Nanobody design against a Hyphomicrobiales nucleotidyltransferase domain-containing protein

Target sequence: MSGYVTLRERHERKLAEYQASVEALKPMLAAYAREHGGAFILFGSAARGTPNDQSDVDILVDFPEANAMVACGFAEDSCWRLGLKPDVRPVIWTSGKVVARARAEGLILA

Starting nanobody, numbered sequentially rather than by an antibody scheme: QVQLVESGGGLVQVGGSLRLSCVVSGSVSRIYLMGWYRQAPGKRREMVADIIWNGKTNYAGSVKGRFTISRDNAKKTSYLQMNNVKPEDTGVYYCRLVADDDYWGQGTQVTVSS

A model of the two together, with the target as the first chain:
């Protein structure tokens, strides 16, 4: 084994860091949803466990309309805190086709 | 089962220093984030500082340059060093741990007297 990091090893490290950040994000979002009466849906490559190190983290915010914007802010702040690039959208502003796919394939955090 | 025990709170004079400790007891999975939040009477709980699994730190603007978060992974402990304290630093300080769940301590009182 060499004493220096190859390009492949550097990519693997960045991916592991991304995955660790996503694992930290899950309990943060779930606890918020339990406390404030809603749900988040993590979907896309982060939910499937197949992200690359540059993937956005796709999150739907399924909260009552009065609370949805605050919940979006919480999800965005949590992602930024963890070094993740958020793509956060409230369910009410998201096409029904995308919402249906996210509900079917995503990870519900509540 | 998992418990966060804060210590080190108390009375401190303006401009003084105080060190808070938070010890994690019980079985916990991989620790992703340890942090400190505070709440003054009549105000919302706010983030003060945190440190994530890769060592990156974050600070509230109001404490940047005065407070330092650190951790000792072997002791499962986080520390908040509070220097040059101000009256607005008064409040209850809560330890936070993100692991398999998002855990919070019961809080320790810090009172800054002029």
């Amino acid at each position: 084994m060499s004493g220096y990091v190859t390009l492949r090893e550097r990519h693997e490290r960045k991916l592991a860091e991304y995955q660790a950040s996503v694992e930290a994000l899950k309990p943060m979002l779930a606890a918020y949803a339990r406390e404030h009466g809603g749900a988040f849906i993590l979907f896309g490559s982060a939910a499937r466990g197949t992200p690359n190190d540059q993937s956005d983290v796709d999150i739907l915010v399924d909260f009552p309309e009065a609370n949805a914007m605050v919940a979006c802010g919480f999800a965005e702040d949590s992602c930024w805190r963890l070094g993740l690039k958020p793509d956060v959208r409230p369910v009410i502003w998201t096409s029904g086709k995308v919402v249906a796919r996210a509900r079917a394939e995503g990870l519900i955090l509540a | 089962q998992v418990q966060l025990v804060e210590s080190g709170g108390g009375l401190v004079q303006v401009g003084g220093s105080l060190r808070l400790s938070c010890v994690v007891s019980g079985s916990v999975s991989r620790i992703y984030l340890m942090g400190w939040y505070r709440q003054a009477p009549g105000k919302r709980r706010e983030m003060v500082a945190d440190i994530i699994w890769n060592g990156k730190t974050n600070y509230a603007g109001s404490v940047k340059g005065r407070f330092t978060i650190s951790r000792d992974n072997a002791k499962k402990t986080s520390y908040l060093q509070m220097n040059n304290v101000k009256p607005e630093d008064t409040g209850v300080y809560y330890c936070r741990l993100v692991a398999d769940d998002d855990y919070w301590g019961q809080g320790t009182q810090v009172t800054v007297s002029s």

All structures and binding effects described here come from prediction, not from measurement.

Design 1. Mutating the binder's isoleucine 52 to valine seems, in the model, to diminish affinity relative to the starting nanobody, our first reference. Ile52 lies in CDR2 and only grazes the target's Arg81 and Leu82, as does the shorter valine. Nearby, the binder's Asp50 stops packing against Arg81 and its Met47 starts. These small shifts offer no clear explanation, and the reference keeps isoleucine.

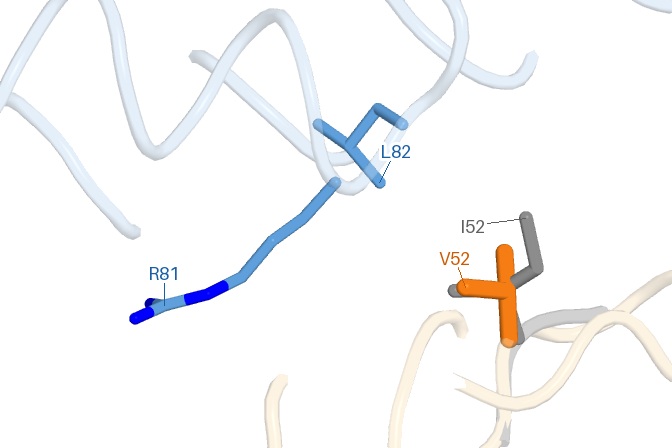
Isoleucine 52 to valine beside the target's Arg81 and Leu82, with the old side chain gray, the new one orange and target residues blue. Each close-up shows one of several predicted models, with close polar atoms joined by dashes; the text follows the consensus of the predictions, so the two can differ.

Design 2. The isoleucine 52 to glutamate variant is predicted to underperform the reference by a wide margin. Isoleucine's light touch on the target's Arg81 and Leu82 gives way to a complex that cannot be modelled reliably. Although glutamate could in principle pair with arginine, a charge beside Leu82 and the binder's own Asp50 may be too costly. We discard it.

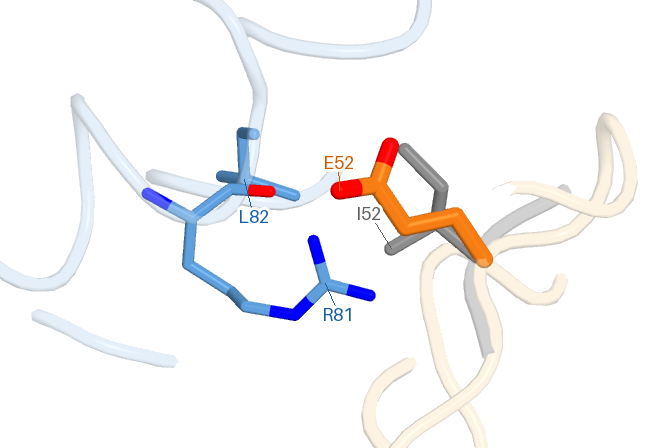
Isoleucine 52 to glutamate, overlaid on the reference pose near the target's Arg81 and Leu82.

Design 3. With tyrosine 32 to glutamate and aspartate 50 to glycine, the binder is expected to bind much less tightly. In the reference, Tyr32 of CDR1 rests on the target's helical Ala20, Glu23 and Ala24, while Asp50 of CDR2 forms a salt bridge and a backbone hydrogen bond with the target's Arg81. The variant has no dependable pose. Placing an acid near Glu23 or removing the salt bridge could each be responsible, and neither mutation is kept.

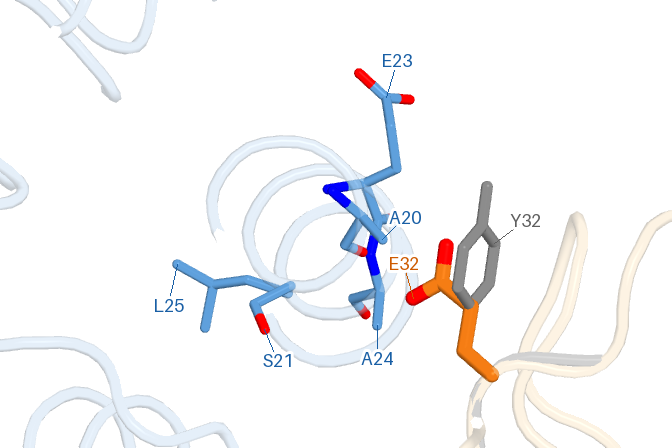
Tyrosine 32 to glutamate, overlaid on the reference pose with the target's Ala20, Ser21, Glu23, Ala24 and Leu25.

Design 4. The predicted effect of aspartate 102 to arginine on affinity is strongly detrimental. Asp102, in CDR3, sits against the target's Ala31, and with arginine the binder's placement becomes uncertain. The neighboring Asp101 pairs with the target's Arg34, so a long positive side chain here plausibly meets repulsion. Aspartate stays.

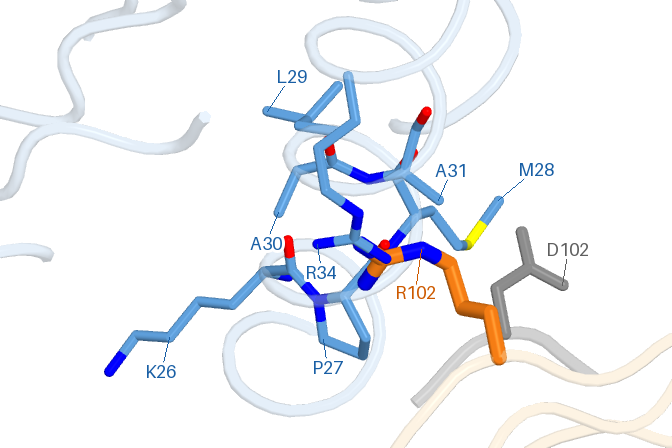
Aspartate 102 to arginine, overlaid on the reference pose beside the target's Lys26 through Ala31 and Arg34.

Design 5. If isoleucine 52 to tryptophan is introduced, binding is predicted to weaken. The large ring packs on the target's Leu82, which isoleucine only brushes, but the binder's Asp50 loses its packing on Arg81. An added contact is no guarantee of improvement. Since smaller, charged and larger replacements all fall short, the position may suit isoleucine's particular size and shape, and we retain it.

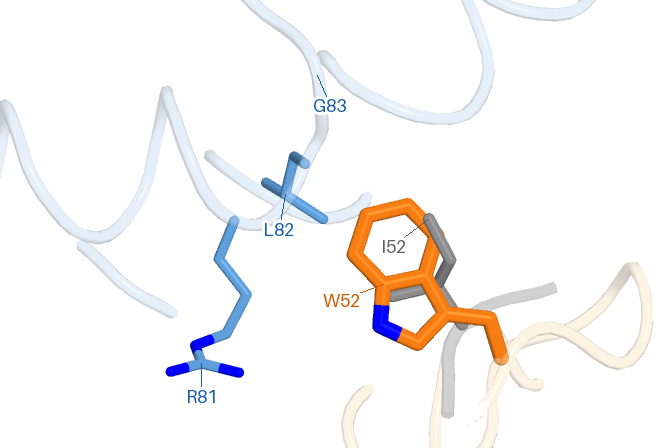
Isoleucine 52 to tryptophan beside the target's Arg81, Leu82 and Gly83.

Design 6. If you mutate aspartate 100 to isoleucine, predicted binding goes down sharply. Asp100 of CDR3 makes only glancing contact with the target's Pro27, yet the variant yields no trustworthy pose. So slight a contact does not account for the result; the aspartate may instead help shape its loop. The reference is unchanged.

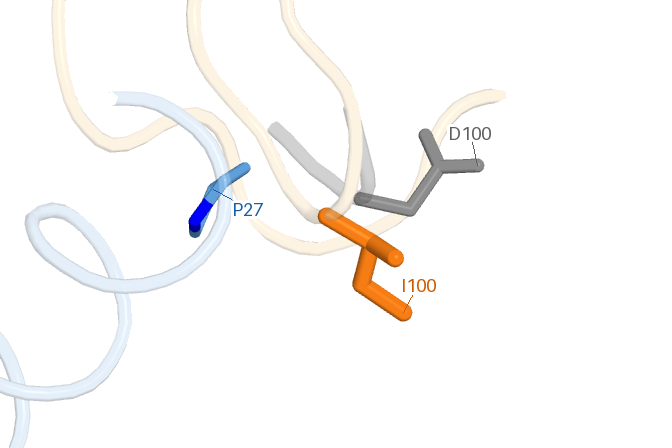
Aspartate 100 to isoleucine, overlaid on the reference pose near the target's Pro27.

Design 7. Valine 98 to tryptophan, together with aspartate 101 to lysine, seems to diminish modelled affinity greatly. In the reference CDR3, Val98 fits against the target's Ala24 and Met28, and Asp101 forms a salt bridge with the target's Arg34. No convincing complex emerges for the variant. Tryptophan may crowd the helix surface, and lysine would turn attraction into repulsion, but we cannot separate the two effects. Both are dropped.

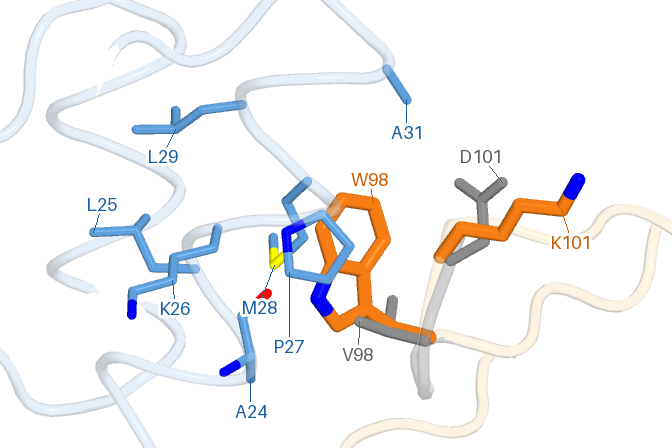
Valine 98 to tryptophan and aspartate 101 to lysine, overlaid on the reference pose with the target's Ala24 through Leu29 and Ala31.

Design 8. The tryptophan 53 to valine variant's computed binding falls far below that of the reference. Trp53, in CDR2, lays its ring against the target's Glu17 and Ala20, whereas the valine variant cannot be positioned with confidence. A short, branched side chain probably covers too little of this helical patch. We do not adopt it.

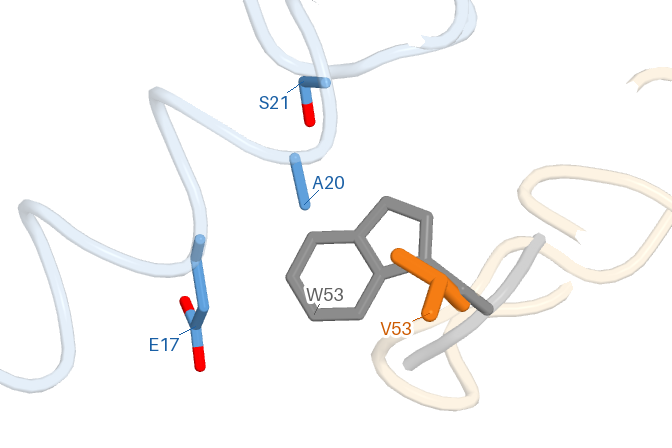
Tryptophan 53 to valine beside the target's Glu17, Ala20 and Ser21.

Design 9. With tryptophan 53 to phenylalanine, the binder is expected to bind more tightly. Phenylalanine preserves the packing on the target's Glu17 and Ala20 and adds Ser21. Around it, the binder's Asn54 gains a hydrogen bond to Glu17, Ile52 settles onto Leu82, and Met47 packs on Arg81 in place of Asp50. A smaller ring apparently retains the flat surface that valine lacks while letting CDR2 seat better. Note that Asp50 also loses this packing in designs 1 and 5, so that loss alone does not decide an outcome. This design becomes the reference.

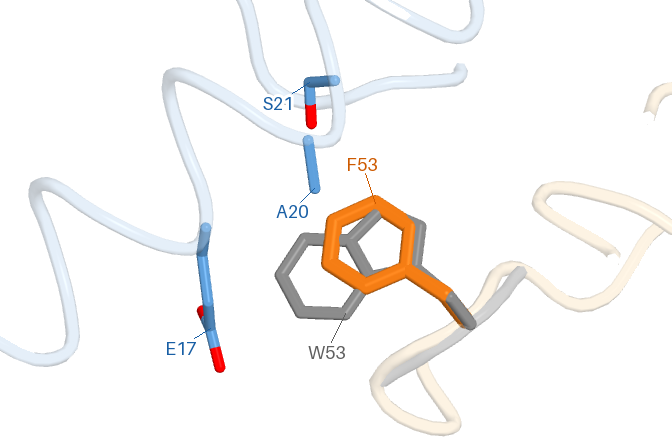
Tryptophan 53 to phenylalanine beside the target's Glu17, Ala20 and Ser21.

Design 10. For aspartate 100 to threonine, the computed effect on affinity is severely detrimental. The aspartate hardly reaches the target's Pro27, but replacing it again leaves the binding pose unresolved. Threonine is polar, so the hydrophobicity of isoleucine cannot be the whole story at this position. Both replacements remove a charge and add a branch next to the backbone, and either change might disturb CDR3. We keep Asp100.

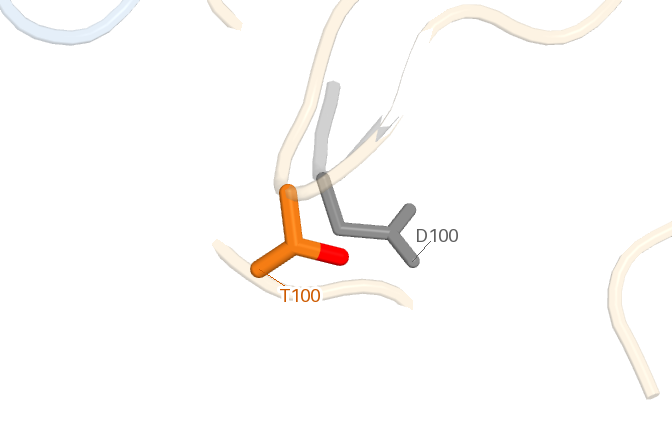
Aspartate 100 to threonine, with no target residue close enough to be drawn.

Design 11. If tyrosine 32 to leucine is introduced, binding is expected to weaken greatly. Tyrosine spans the target's Ala20, Glu23 and Ala24; with leucine, the model finds no reliable arrangement. Alanines leave a shallow surface on a helix, which a broad ring can cover well. Hydrophobicity alone is apparently insufficient, and Tyr32 remains.

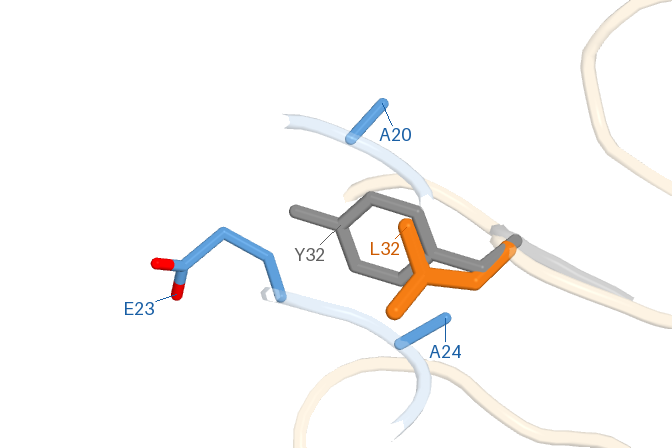
Tyrosine 32 to leucine, overlaid on the reference pose with the target's Ala20, Glu23 and Ala24.

Design 12. If you mutate phenylalanine 53 to arginine and arginine 96 to phenylalanine, predicted binding drops steeply. Phe53 packs on the target's Glu17, Ala20 and Ser21, while Arg96 of CDR3 just skims the target's Met28 and Phe74. The variant lacks a credible pose, even though arginine might have paired with Glu17. Losing the ring at 53 would fit design 8, but the mutation at 96 may also contribute. Neither is carried forward.

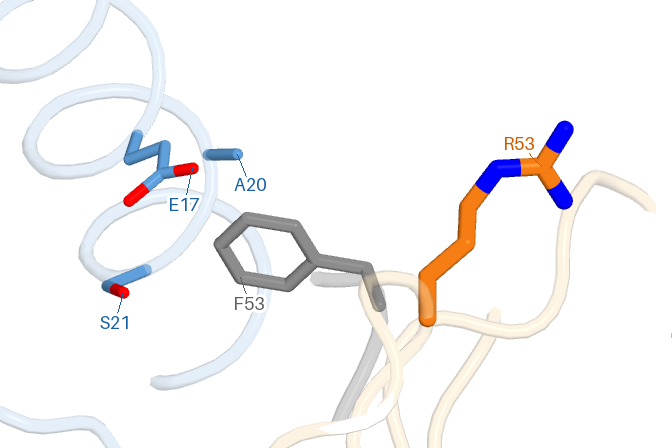
Phenylalanine 53 to arginine, overlaid on the reference pose with the target's Glu17, Ala20 and Ser21.

Design 13. Valine 98 to isoleucine, with aspartate 102 to glutamate, seems to cut predicted affinity substantially. Each adds just one carbon, yet the pose shifts. Residue 98 keeps the target's Met28 but trades Ala24 for Pro27, and residue 102 leaves Ala31 for a salt bridge with Arg34. The binder's Tyr32 moves from Ala20 toward Pro27, Phe53 moves from Glu17 toward Ala24, and Ile52 replaces Met47 against Arg81. The binder appears to slide along the target, and the new salt bridge evidently does not compensate. We keep the reference.

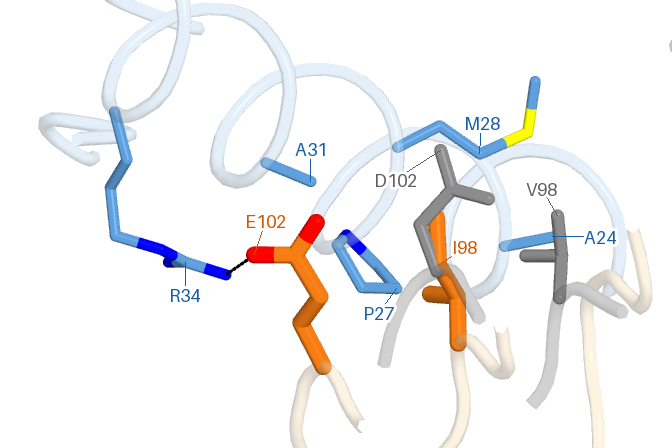
Valine 98 to isoleucine and aspartate 102 to glutamate, with the target's Ala24, Pro27, Met28, Ala31 and Arg34.

Design 14. The variant carrying asparagine 54 to lysine and aspartate 102 to leucine is predicted to underperform the reference badly. Asn54 of CDR2 packs on and hydrogen-bonds to the target's Glu17, and Asp102 contacts the target's Ala31. Lysine near glutamate and leucine near alanine both sound reasonable, but no well-defined complex results. Either could disrupt a fit that depends on short side chains, and both are set aside.

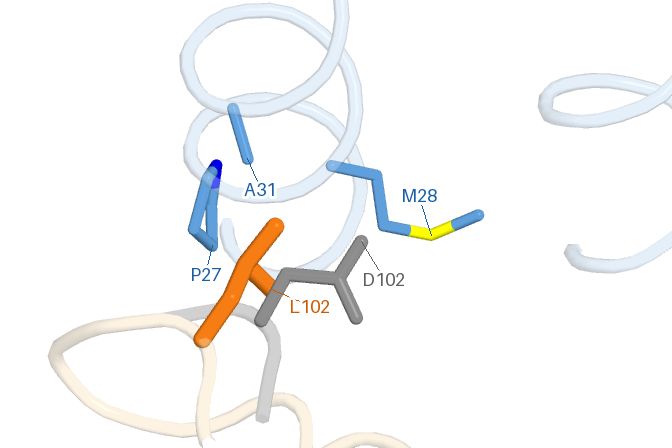
Aspartate 102 to leucine beside the target's Pro27, Met28 and Ala31.

Design 15. With aspartate 50 to glutamate and phenylalanine 53 to histidine, the binder is expected to bind more tightly. The longer Glu50 keeps the salt bridge to the target's Arg81 and also packs against it, while the binder's Met47 loses that contact. His53 retains the packing on the target's Glu17, Ala20 and Ser21 and adds hydrogen bonding to Ser21, including its backbone. A compact ring with polar nitrogens seems well matched to this partly polar patch. Neither mutation is tested alone, so they share the credit and enter the new reference together.

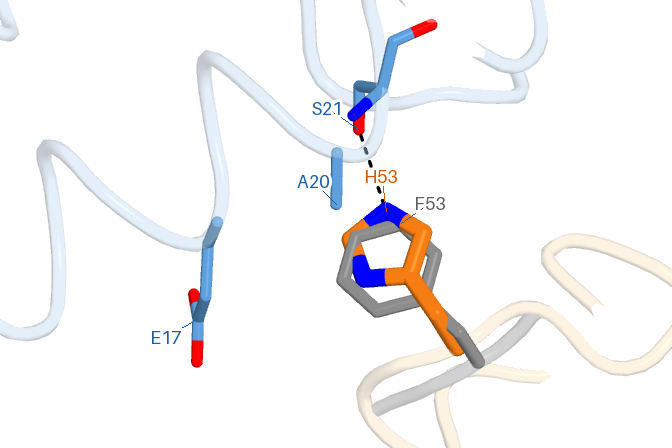
Phenylalanine 53 to histidine beside the target's Glu17, Ala20 and Ser21.

Design 16. The modelled effect of leucine 33 to phenylalanine plus isoleucine 52 to tryptophan is highly detrimental. Leu33 of CDR1 lightly touches the target's Met28 and Leu82, and Ile52 now packs on Leu82. With both enlarged, the pose is undetermined, perhaps because the rings compete for space. Tryptophan 52 is already unfavorable in design 5, so the role of Phe33 remains unclear. We keep neither.

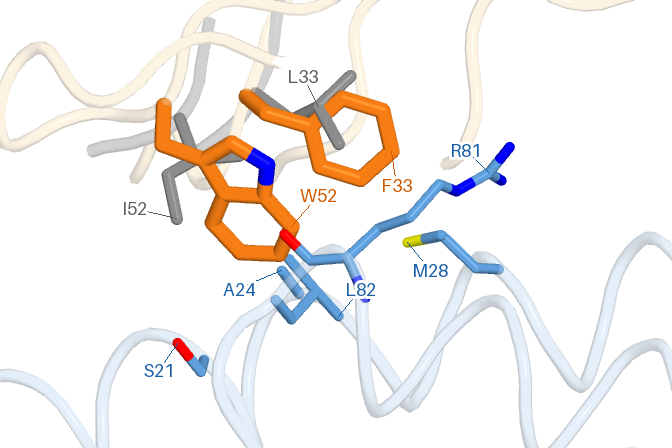
Leucine 33 to phenylalanine and isoleucine 52 to tryptophan, overlaid on the reference pose with the target's Ser21, Ala24, Met28, Arg81 and Leu82.

Design 17. If valine 98 to serine is introduced, binding is predicted to weaken drastically. Valine's methyl groups meet the target's Ala24 and Met28, whereas the serine variant has no secure placement. A small hydroxyl side chain is probably a poor partner for this nonpolar patch. The larger residues in designs 7 and 13 also fare badly, though each comes with another mutation. Val98 stays.

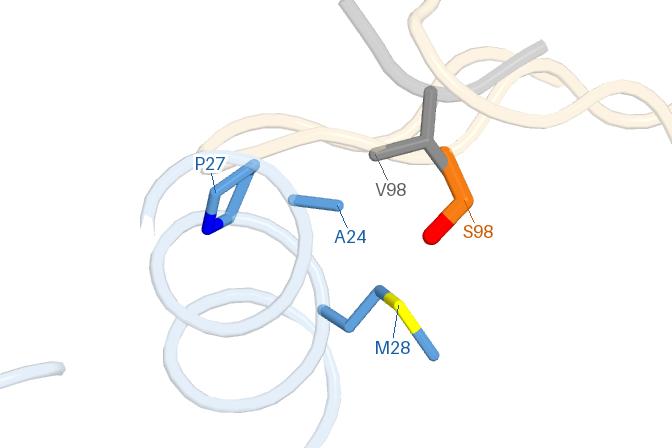
Valine 98 to serine, overlaid on the reference pose with the target's Ala24, Pro27 and Met28.

The best design overall is design 15. It differs from the start by aspartate 50 to glutamate and tryptophan 53 to histidine, has a confidently modelled interface, and is predicted to bind far better than the starting nanobody.

Final sequence: QVQLVESGGGLVQVGGSLRLSCVVSGSVSRIYLMGWYRQAPGKRREMVAEIIHNGKTNYAGSVKGRFTISRDNAKKTSYLQMNNVKPEDTGVYYCRLVADDDYWGQGTQVTVSS

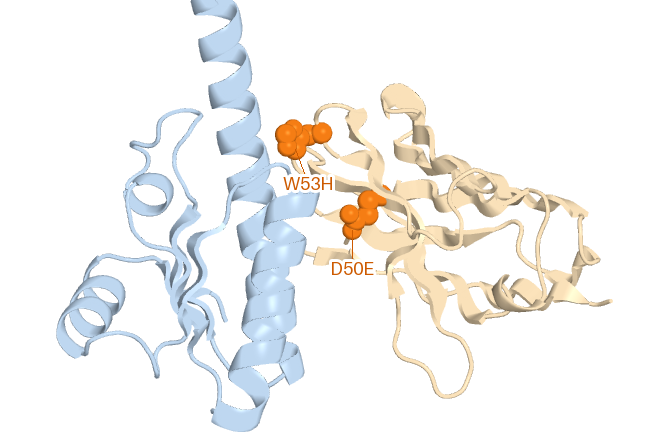
The whole final complex, with the target pale blue, the binder pale orange and the side chains that differ from the start as orange spheres.

What does this target want from a binder? Along its helical surface from Glu17 to Ala24, the predictions favor rings: tyrosine at binder position 32 and a compact aromatic at 53, either phenylalanine or, in the best design, histidine able to hydrogen-bond to Ser21. The binder's Asn54 adds contact with Glu17. The target's nonpolar Ala24, Met28 and Leu82 suit modest aliphatic side chains, namely valine at 98 and isoleucine at 52.

The predictions also favor acids facing the target's arginines, with Glu50 at Arg81 and Asp101 at Arg34. The binder's Asn58 supports the Arg81 site through packing and a backbone hydrogen bond. Its Arg96 packs on Met28 despite lying near the like-charged Arg81. Aspartate is best retained at 102, against Ala31, and at 100, although that residue scarcely contacts the target.

The changes to avoid, on these predictions, are removing the rings at 32 and 53, resizing or charging 52, making 98 polar, and placing positive charge near Arg34. Added bulk at 33 or 98 is also suspect, although that evidence comes only from paired mutations.